# Shaping a minibinder against Dermatophagoides gluconokinase

The surface covered by the binder on Dermatophagoides gluconokinase consisted mainly of two helical stretches and their adjoining loops, with a mix of nonpolar, polar and charged side chains. The binder was a 63-residue miniprotein with two helices.

Target sequence: MAKIKLLIVMGPSGCGKSTIAKELANRLSNGSYVEGDQLHPKCNVDKMSNAIPLDDDDRWPWLQLIREHCENKAIEINDELDNDDRDREHFIIVTCSALKKIYRDRLRQIQHVEWIKFIFPNGSQHLVRERISQRKNHYMKCNMLASQYACLESPVESNENDVIQVDIEQSIDTIVEAIINHQLCDYINY

Starting binder sequence: QKLSPADRARQLDFHRWLLEFFQEQLAKAKRDPKEFNAGPDDIKELEMAIAIAKQQIAELEAQ

In silico complex, binder last:
């Protein structure tokens, strides 16, 4: 069986999830990137396009689609490898806000992976303020932003032992190097 | 979620900042809609964001 690790880059909109996840997948020789927002069912996409915040009932089907996508990807990796390639480390990096512990607990149930860790871009609220203030085209509706931060249950304070906290004030290079060199170094084949 | 006193204070500071930011944006949108490029839906979004921030602050203060 392939040695597949799943990394879930979590956090509210504007915290840098996609940037971190894409760069991480690019630097890992066997990394696959999954954009969780692209997996929303149509009804969620319609609500978000009308600036209506999602609730728990909207998110459960979406979380299920993320689980299925990651499990299918892991199965595909296993089916496509010969025996010599099965000893190499493989990474699936997925973005998902995962704002509540119950959402994270659901994602922890993803099968066909060796382990699952969350990357939490926790950091200076000042940097989030700057990024929000500088947006000219309003990528994020203000009510959706407020709703996401109100929903956030910080995994640092909940005794969740599978969370890598990163400081979003650092450059993307510094953040990704810290993740790779301090958290993944035992798994990386150079 | 139960927060330590330091974490509660940090969360209060952040949501109070969000409230002030949204209130400022709303005032700009009402004062000069053409410059701010704000329509009626933008006003409603800001009012909802303000209400959300106020509720979160109230919940944190009650802890």
């Amino acid at each position: 069986m392939a040695k597949i690790k799943l990394l879930i880059v979590m956090g509210p909109s504007g915290c840098g999830k996609s940037t971190i996840a894409k760069e991480l997948a690019n630097r890992l020789s066997n990394g696959s990137y999954v954009e969780g927002d692209q997996l929303h069912p149509k009804c969620n996409v319609d609500k978000m396009s009308n600036a209506i915040p999602l609730d728990d009932d909207d998110r459960w089907p979406w979380l299920q689609l993320i689980r299925e996508h990651c499990e299918n990807k892991a199965i595909e990796i296993n089916d496509e490898l010969d025996n010599d390639d099965r000893d190499r480390e493989h990474f699936i990096i997925v973005t998902c806000s995962a704002l509540k512990k119950i959402y994270r607990d659901r994602l922890r149930q993803i099968q066909h992976v060796e382990w699952i860790k969350f990357i939490f871009p926790n950091g200076s609220q000042h940097l989030v303020r700057e990024r929000i203030s500088q947006r000219k085209n309003h990528y994020m509706k203000c009510n959706m932003l407020a709703s996401q931060y109100a929903c956030l249950e910080s995994p640092v304070e909940s005794n969740e032992n599978d969370v890598i906290q990163v400081d979003i004030e650092q450059s993307i290079d510094t953040i990704v190097e810290a993740i790779i060199n301090h958290q993944l170094c035992d798994y990386i084949n150079y | 979620q139960k927060l330590s006193p330091a974490d509660r204070a940090r969360q209060l500071d952040f949501h109070r900042w969000l409230l002030e930011f949204f209130q400022e944006q709303l005032a700009k949108a009402k004062r000069d809609p053409k410059e701010f490029n704000a329509g009626p839906d933008d006003i409603k979004e800001l009012e909802m964001a303000i209400a959300i921030a106020k509720q979160q602050i109230a919940e944190l203060e009650a802890q």

All structures and binding outcomes here were computed from modelled interfaces, and none was measured. The model could not place the starting design on the target with confidence. Each variant was made from the best design so far and compared with it.

## Phenylalanine in place of Leu18, methionine in place of Gln56

This first variant came out ahead in the prediction, and both substitutions were kept. The binder now had a credible placement. Phe18, on its first helix, lay against the target's Ile132, Leu145 and Tyr149, while Met56, on its second, met target Ala150. Both added nonpolar surface opposite nonpolar partners, a plausible source of the gain, though their contributions could not be separated.

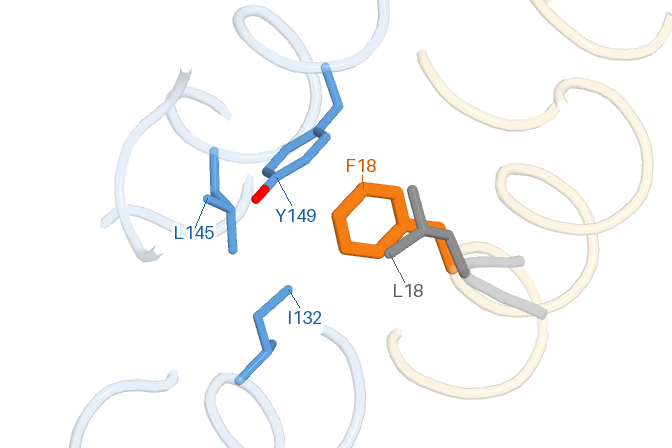
Phenylalanine in place of Leu18 near Ile132, Leu145 and Tyr149, with the old side chain gray, the new one orange and target residues blue. Dashes in these pictures mark polar contacts in a single prediction; the text follows the consensus of the predictions, so the two can differ.

## Lysine in place of Leu3, arginine in place of Phe22, tyrosine in place of Phe36

Computed binding went down with these substitutions, and the binder's placement became uncertain. Its Leu3 had only grazed target Glu157, but Phe22 had rested on target Cys142 and Ala146, and Phe36 on target Tyr139. Putting charged arginine on a nonpolar patch was a likely liability, although it was not tested alone.

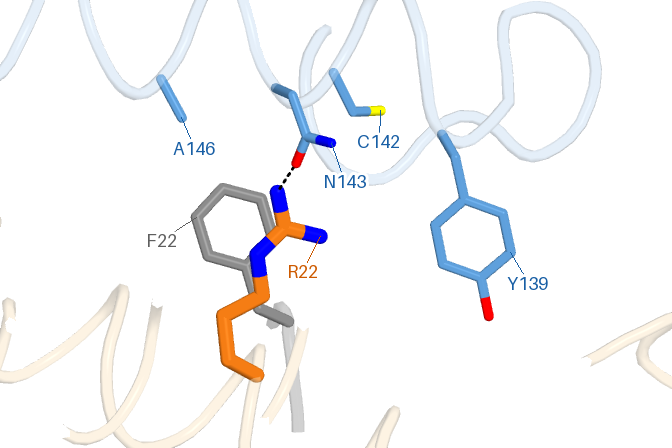
Arginine in place of Phe22, with target Tyr139, Cys142, Asn143 and Ala146.

## Arginine in place of Glu45, lysine in place of Ala49

This pair on the second helix was predicted to diminish binding greatly. Binder Glu45 had touched target Ala51, Met140 and Asn143 and hydrogen-bonded to the backbone of Lys141, while binder Ala49 had sat against target Cys142. No reliable binding geometry remained. Long, positive side chains may have disrupted the hydrogen bond, crowded the helix, or both.

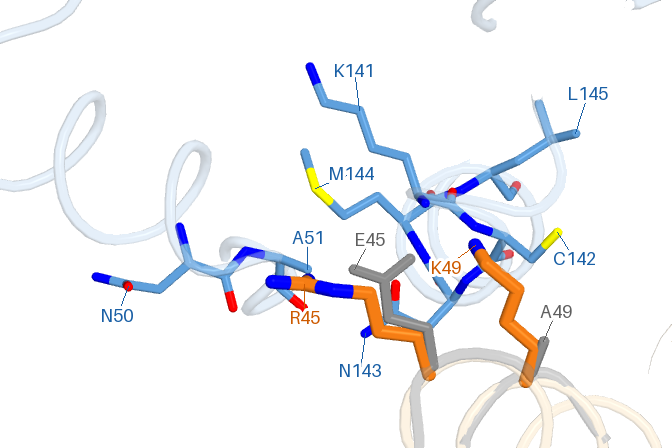
Arginine in place of Glu45 and lysine in place of Ala49, overlaid on the earlier pose near target Ala51 and Lys141 to Leu145.

## Glycine in place of Asp7, arginine in place of Asp42, valine in place of Ile52

The variant scored far below the best design so far in the prediction and could not be placed reliably. Binder Asp7 had lain against target Glu157, Asp42 against Tyr139, and Ile52 against Asn143, Ala146 and Ser147. Glycine removed a possible repulsion between acids, but it also tends to destabilize helices. The charge reversal and the shorter valine were equally possible causes.

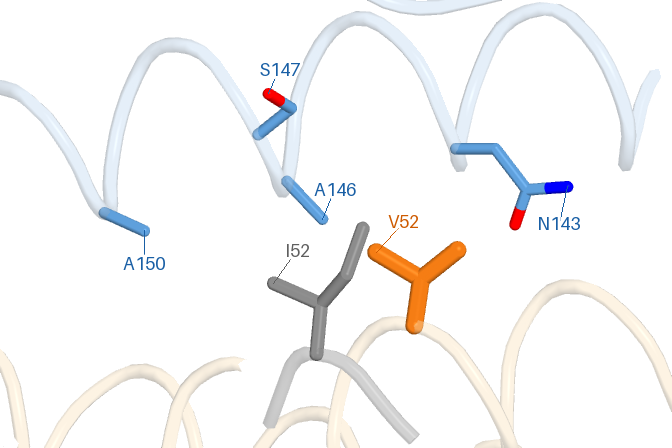
Valine in place of Ile52, with target Asn143, Ala146, Ser147 and Ala150.

## Phenylalanine in place of Ile52

This single substitution came out behind in the prediction, leaving no dependable pose. Isoleucine had fitted against the small side chains of target Asn143, Ala146 and Ser147. Phenylalanine is also hydrophobic, so the loss suggested that size and shape mattered here.

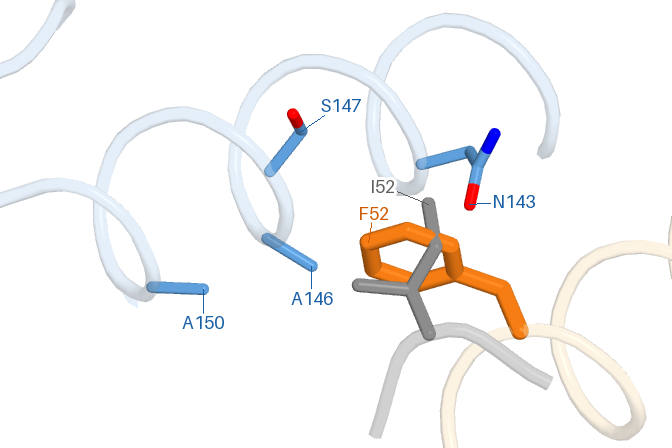
Phenylalanine in place of Ile52, with target Asn143, Ala146, Ser147 and Ala150.

## Lysine in place of Gln11, glutamate in place of Asp41

Computed binding stayed about level, and neither substitution was kept. Binder Gln11 had merely brushed target Glu157, whereas lysine formed a salt bridge with it and a hydrogen bond to the backbone of Leu152. Position 41 made no lasting contact either way. Binder Phe14 gained contact with target Arg129, but binder Phe36, Asn37 and Asp42 lost interactions with target Tyr139, so gains and losses may have cancelled.

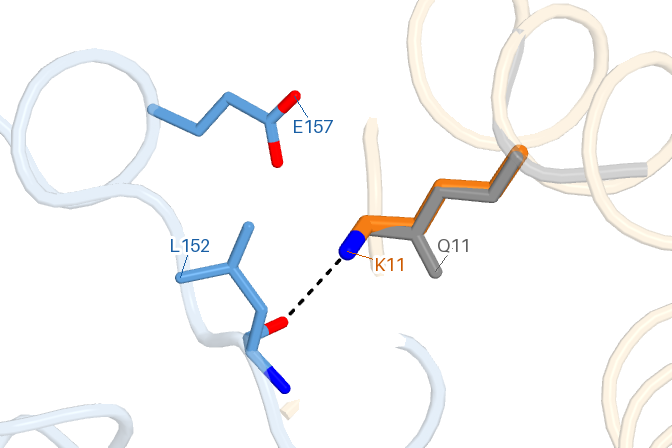
Lysine in place of Gln11, with target Leu152 and Glu157.

## Glutamate in place of Arg10, valine in place of Ala53

By the model, this variant was less likely to bind, and its position on the target was unresolved. Binder Arg10 had formed a salt bridge with target Glu157, and glutamate probably turned that attraction into repulsion. Ala53 had made no consistent target contact, but valine could still have disturbed the binder's second helix.

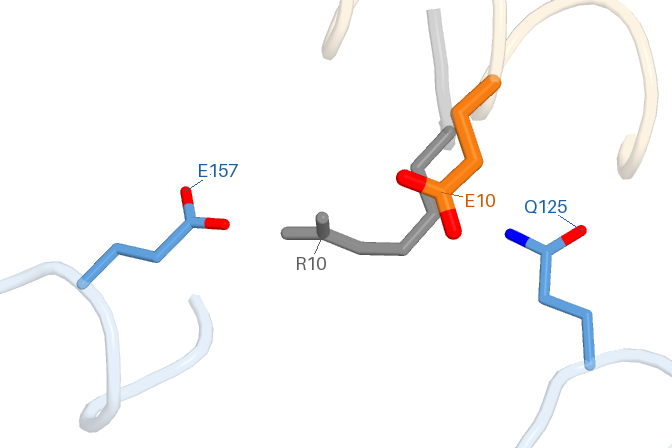
Glutamate in place of Arg10, with target Gln125 and Glu157.

## Isoleucine in place of Phe21, leucine in place of Phe22

Computed binding went down sharply with these neighbouring substitutions on the first helix. Binder Phe21 had covered target Ser133, and Phe22 had covered Cys142 and Ala146. The replacements were still hydrophobic, yet no trustworthy pose emerged, suggesting that at least one position needed the breadth of a ring.

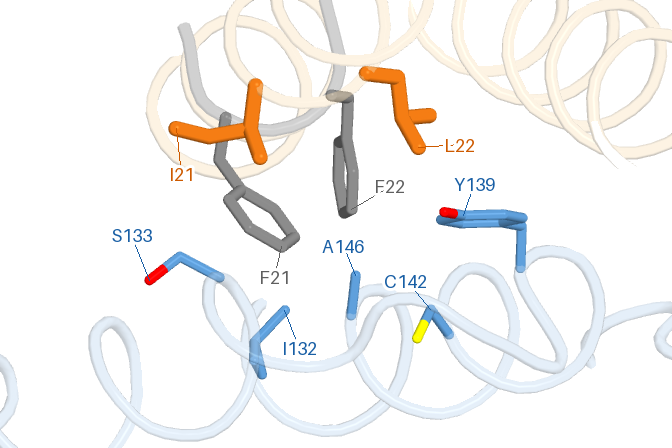
Isoleucine in place of Phe21 and leucine in place of Phe22, with target Ile132, Ser133, Tyr139, Cys142 and Ala146.

## Lysine in place of Phe18

Lysine here was predicted to diminish binding, and the model no longer settled on a placement. The binder's ring had occupied the hydrophobic patch of target Ile132, Leu145 and Tyr149. Burying a charge there, away from water and without an acidic partner, would probably be costly.

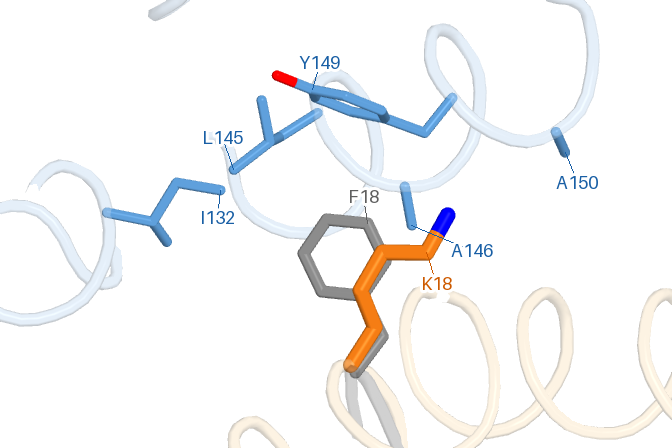
Lysine in place of Phe18, overlaid on the earlier pose near target Ile132, Leu145 and Tyr149.

## Serine in place of Leu3, asparagine in place of Asp7, tyrosine in place of Asp13

These substitutions came out far behind in the prediction, with no clear pose. Binder Leu3 and Asp7 had been near target Glu157, and Asp13 had formed a salt bridge with target Arg129. Neutral tyrosine could not preserve that pairing, which may have outweighed any relief from removing the charge of Asp7.

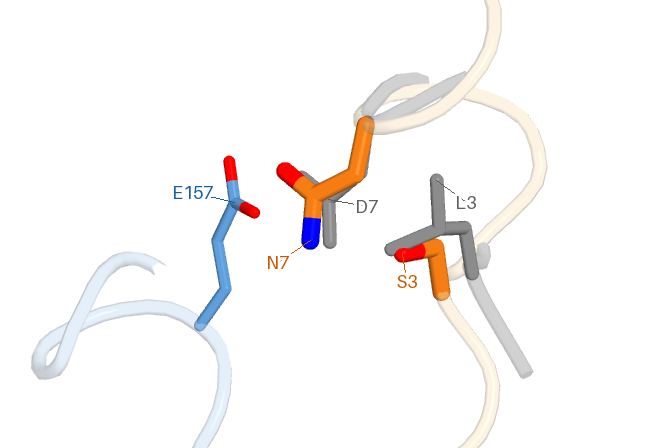
Asparagine in place of Asp7 and serine in place of Leu3, overlaid on the earlier pose near target Glu157.

## Arginine in place of Asp7, alanine in place of Asp13, arginine in place of Glu45

The model made this variant far less likely to bind and could not position it reliably. Arginine at binder position 7 might have complemented target Glu157. However, the variant also removed Asp13, the partner of target Arg129, and Glu45, which had bonded to the target's Lys141 backbone. Either loss could have masked a benefit.

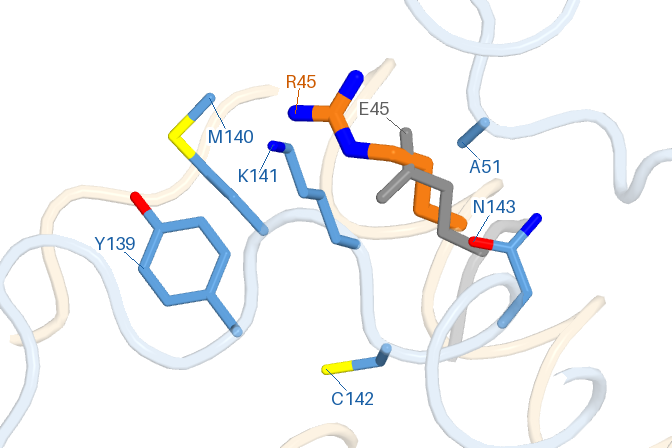
Arginine in place of Glu45, with target Ala51 and Tyr139 to Asn143.

## Leucine in place of Ala49

On its own, this substitution sent computed binding steeply down and left the pose uncertain. The binder's alanine had sat directly against target Cys142. As with the earlier lysine, the likeliest explanation was lack of room, since a larger side chain could push the second helix away.

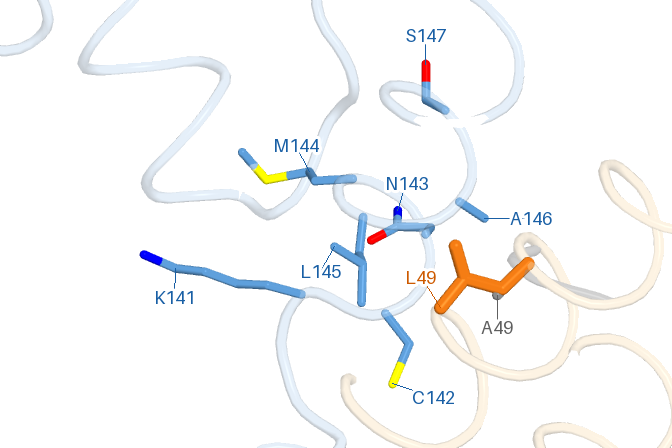
Leucine in place of Ala49, overlaid on the earlier pose near target Lys141 to Ser147.

## Lysine in place of Gln11, phenylalanine in place of His15, arginine in place of Lys44

Together, these substitutions were predicted to boost binding greatly, and all were carried forward. Instead of skimming target Glu157 as glutamine had, binder Lys11 hydrogen-bonded to the backbones of target Ala150 and Leu152. Binder His15 had touched only Ala150, while Phe15 also reached target Tyr149. Position 44 stayed clear of the target.

Elsewhere, binder Phe22 gained contact with target Ile132 and Gln25 with His138, while binder Phe18 lost Leu145 and Glu45 lost Met140. Because Lys11 had earlier appeared in a variant with no net gain, the added nonpolar packing of Phe15 was an attractive explanation, but no variant isolated it.

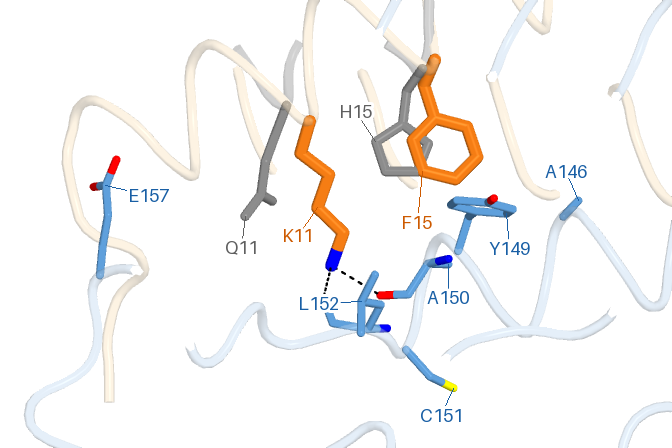
Lysine in place of Gln11 and phenylalanine in place of His15, with target Ala146, Tyr149, Ala150, Leu152 and Glu157.

## Proline in place of Ser4

This variant scored above the best design so far in the prediction and replaced it. In the loop before the binder's first helix, serine had scarcely reached target Glu157, whereas proline settled against it. The rigid ring may also have steadied the loop.

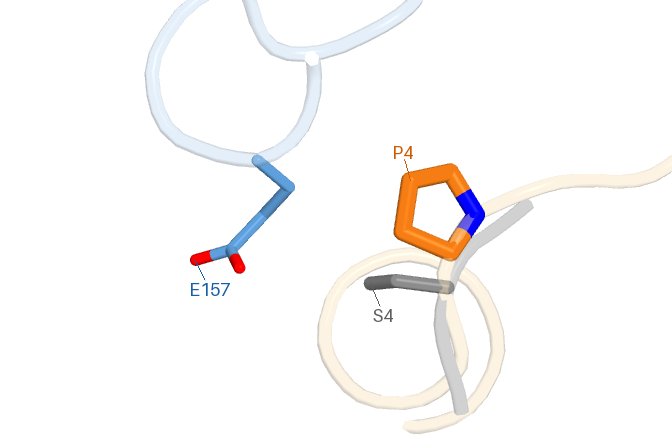
Proline in place of Ser4, with target Glu157.

## Histidine in place of Gln1

Computed binding was essentially unchanged, so glutamine stayed. At the binder's tip, Gln1 had only a marginal contact with target Glu153, and histidine made no persistent one. The position seemed to contribute little.

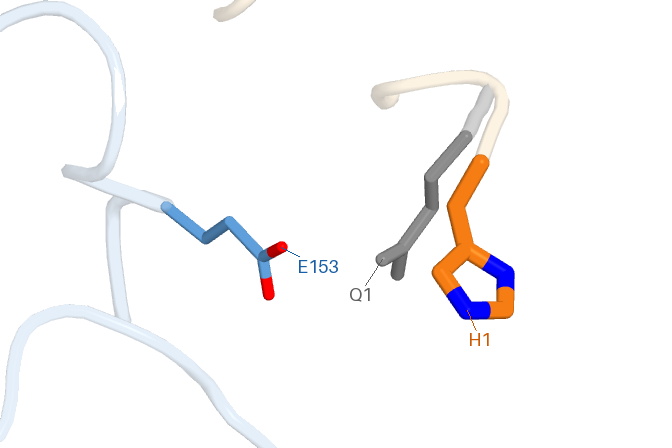
Histidine in place of Gln1, with target Glu153.

## Tryptophan in place of Glu45

Tryptophan came out behind in the prediction and was not kept. The binder's glutamate had touched target Ala51 and Asn143 and hydrogen-bonded to the Lys141 backbone. The ring lay against Ala51, Met140 and Lys141, but lost that bond and the Asn143 contact. Binder Phe14 and Phe15 also picked up target Gln125 and Ala146, respectively. The extra packing apparently did not compensate for glutamate's polar interaction.

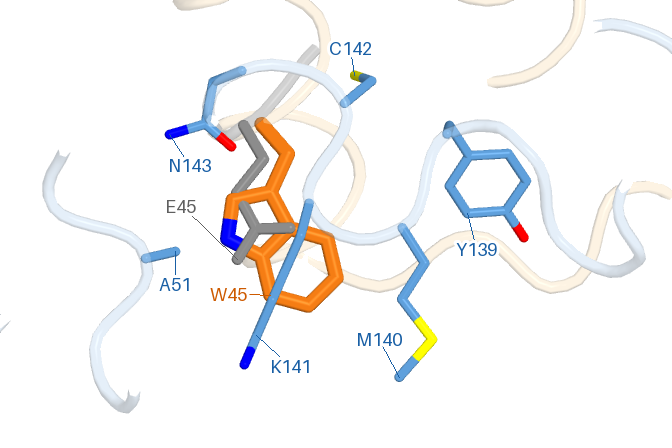
Tryptophan in place of Glu45, with target Ala51 and Tyr139 to Asn143.

## The final design and what the target wants

The best design overall carried Pro4, Lys11, Phe15, Phe18, Arg44 and Met56. It scored far above the starting design in the prediction and had a confidently modelled interface.

Final binder sequence: QKLPPADRARKLDFFRWFLEFFQEQLAKAKRDPKEFNAGPDDIRELEMAIAIAKQMIAELEAQ

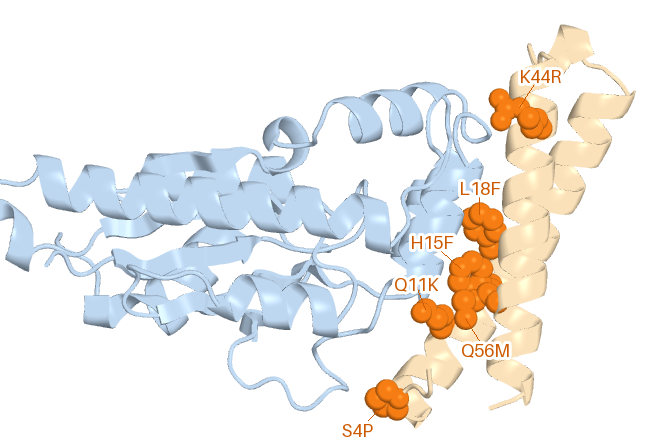
The final complex, with the target pale blue, the binder pale orange and side chains that differ from the start as orange spheres.

The predictions favored an aromatic face on the binder's first helix. Phe14, Phe15, Trp17, Phe18, Phe21 and Phe22 spread across target Ile132, His138, Cys142, Ala146, Tyr149 and Ala150, although Phe14 and Trp17 were never varied. On the second helix, they favored a tiny residue at 49, isoleucine at 52 and nonpolar methionine at 56.

Around that core, the favored binder paired positive Arg10 with target Glu157 and negative Asp13 with target Arg129. Its Lys11 and Glu45 hydrogen-bonded to the target's backbone, and Pro4 rested on Glu157. By the model, the changes to avoid were charge in the aromatic face, shrinking Phe21 and Phe22 together, added bulk at 49 or 52, and probably any loss of the polar pairings, though most of those were altered only alongside other substitutions.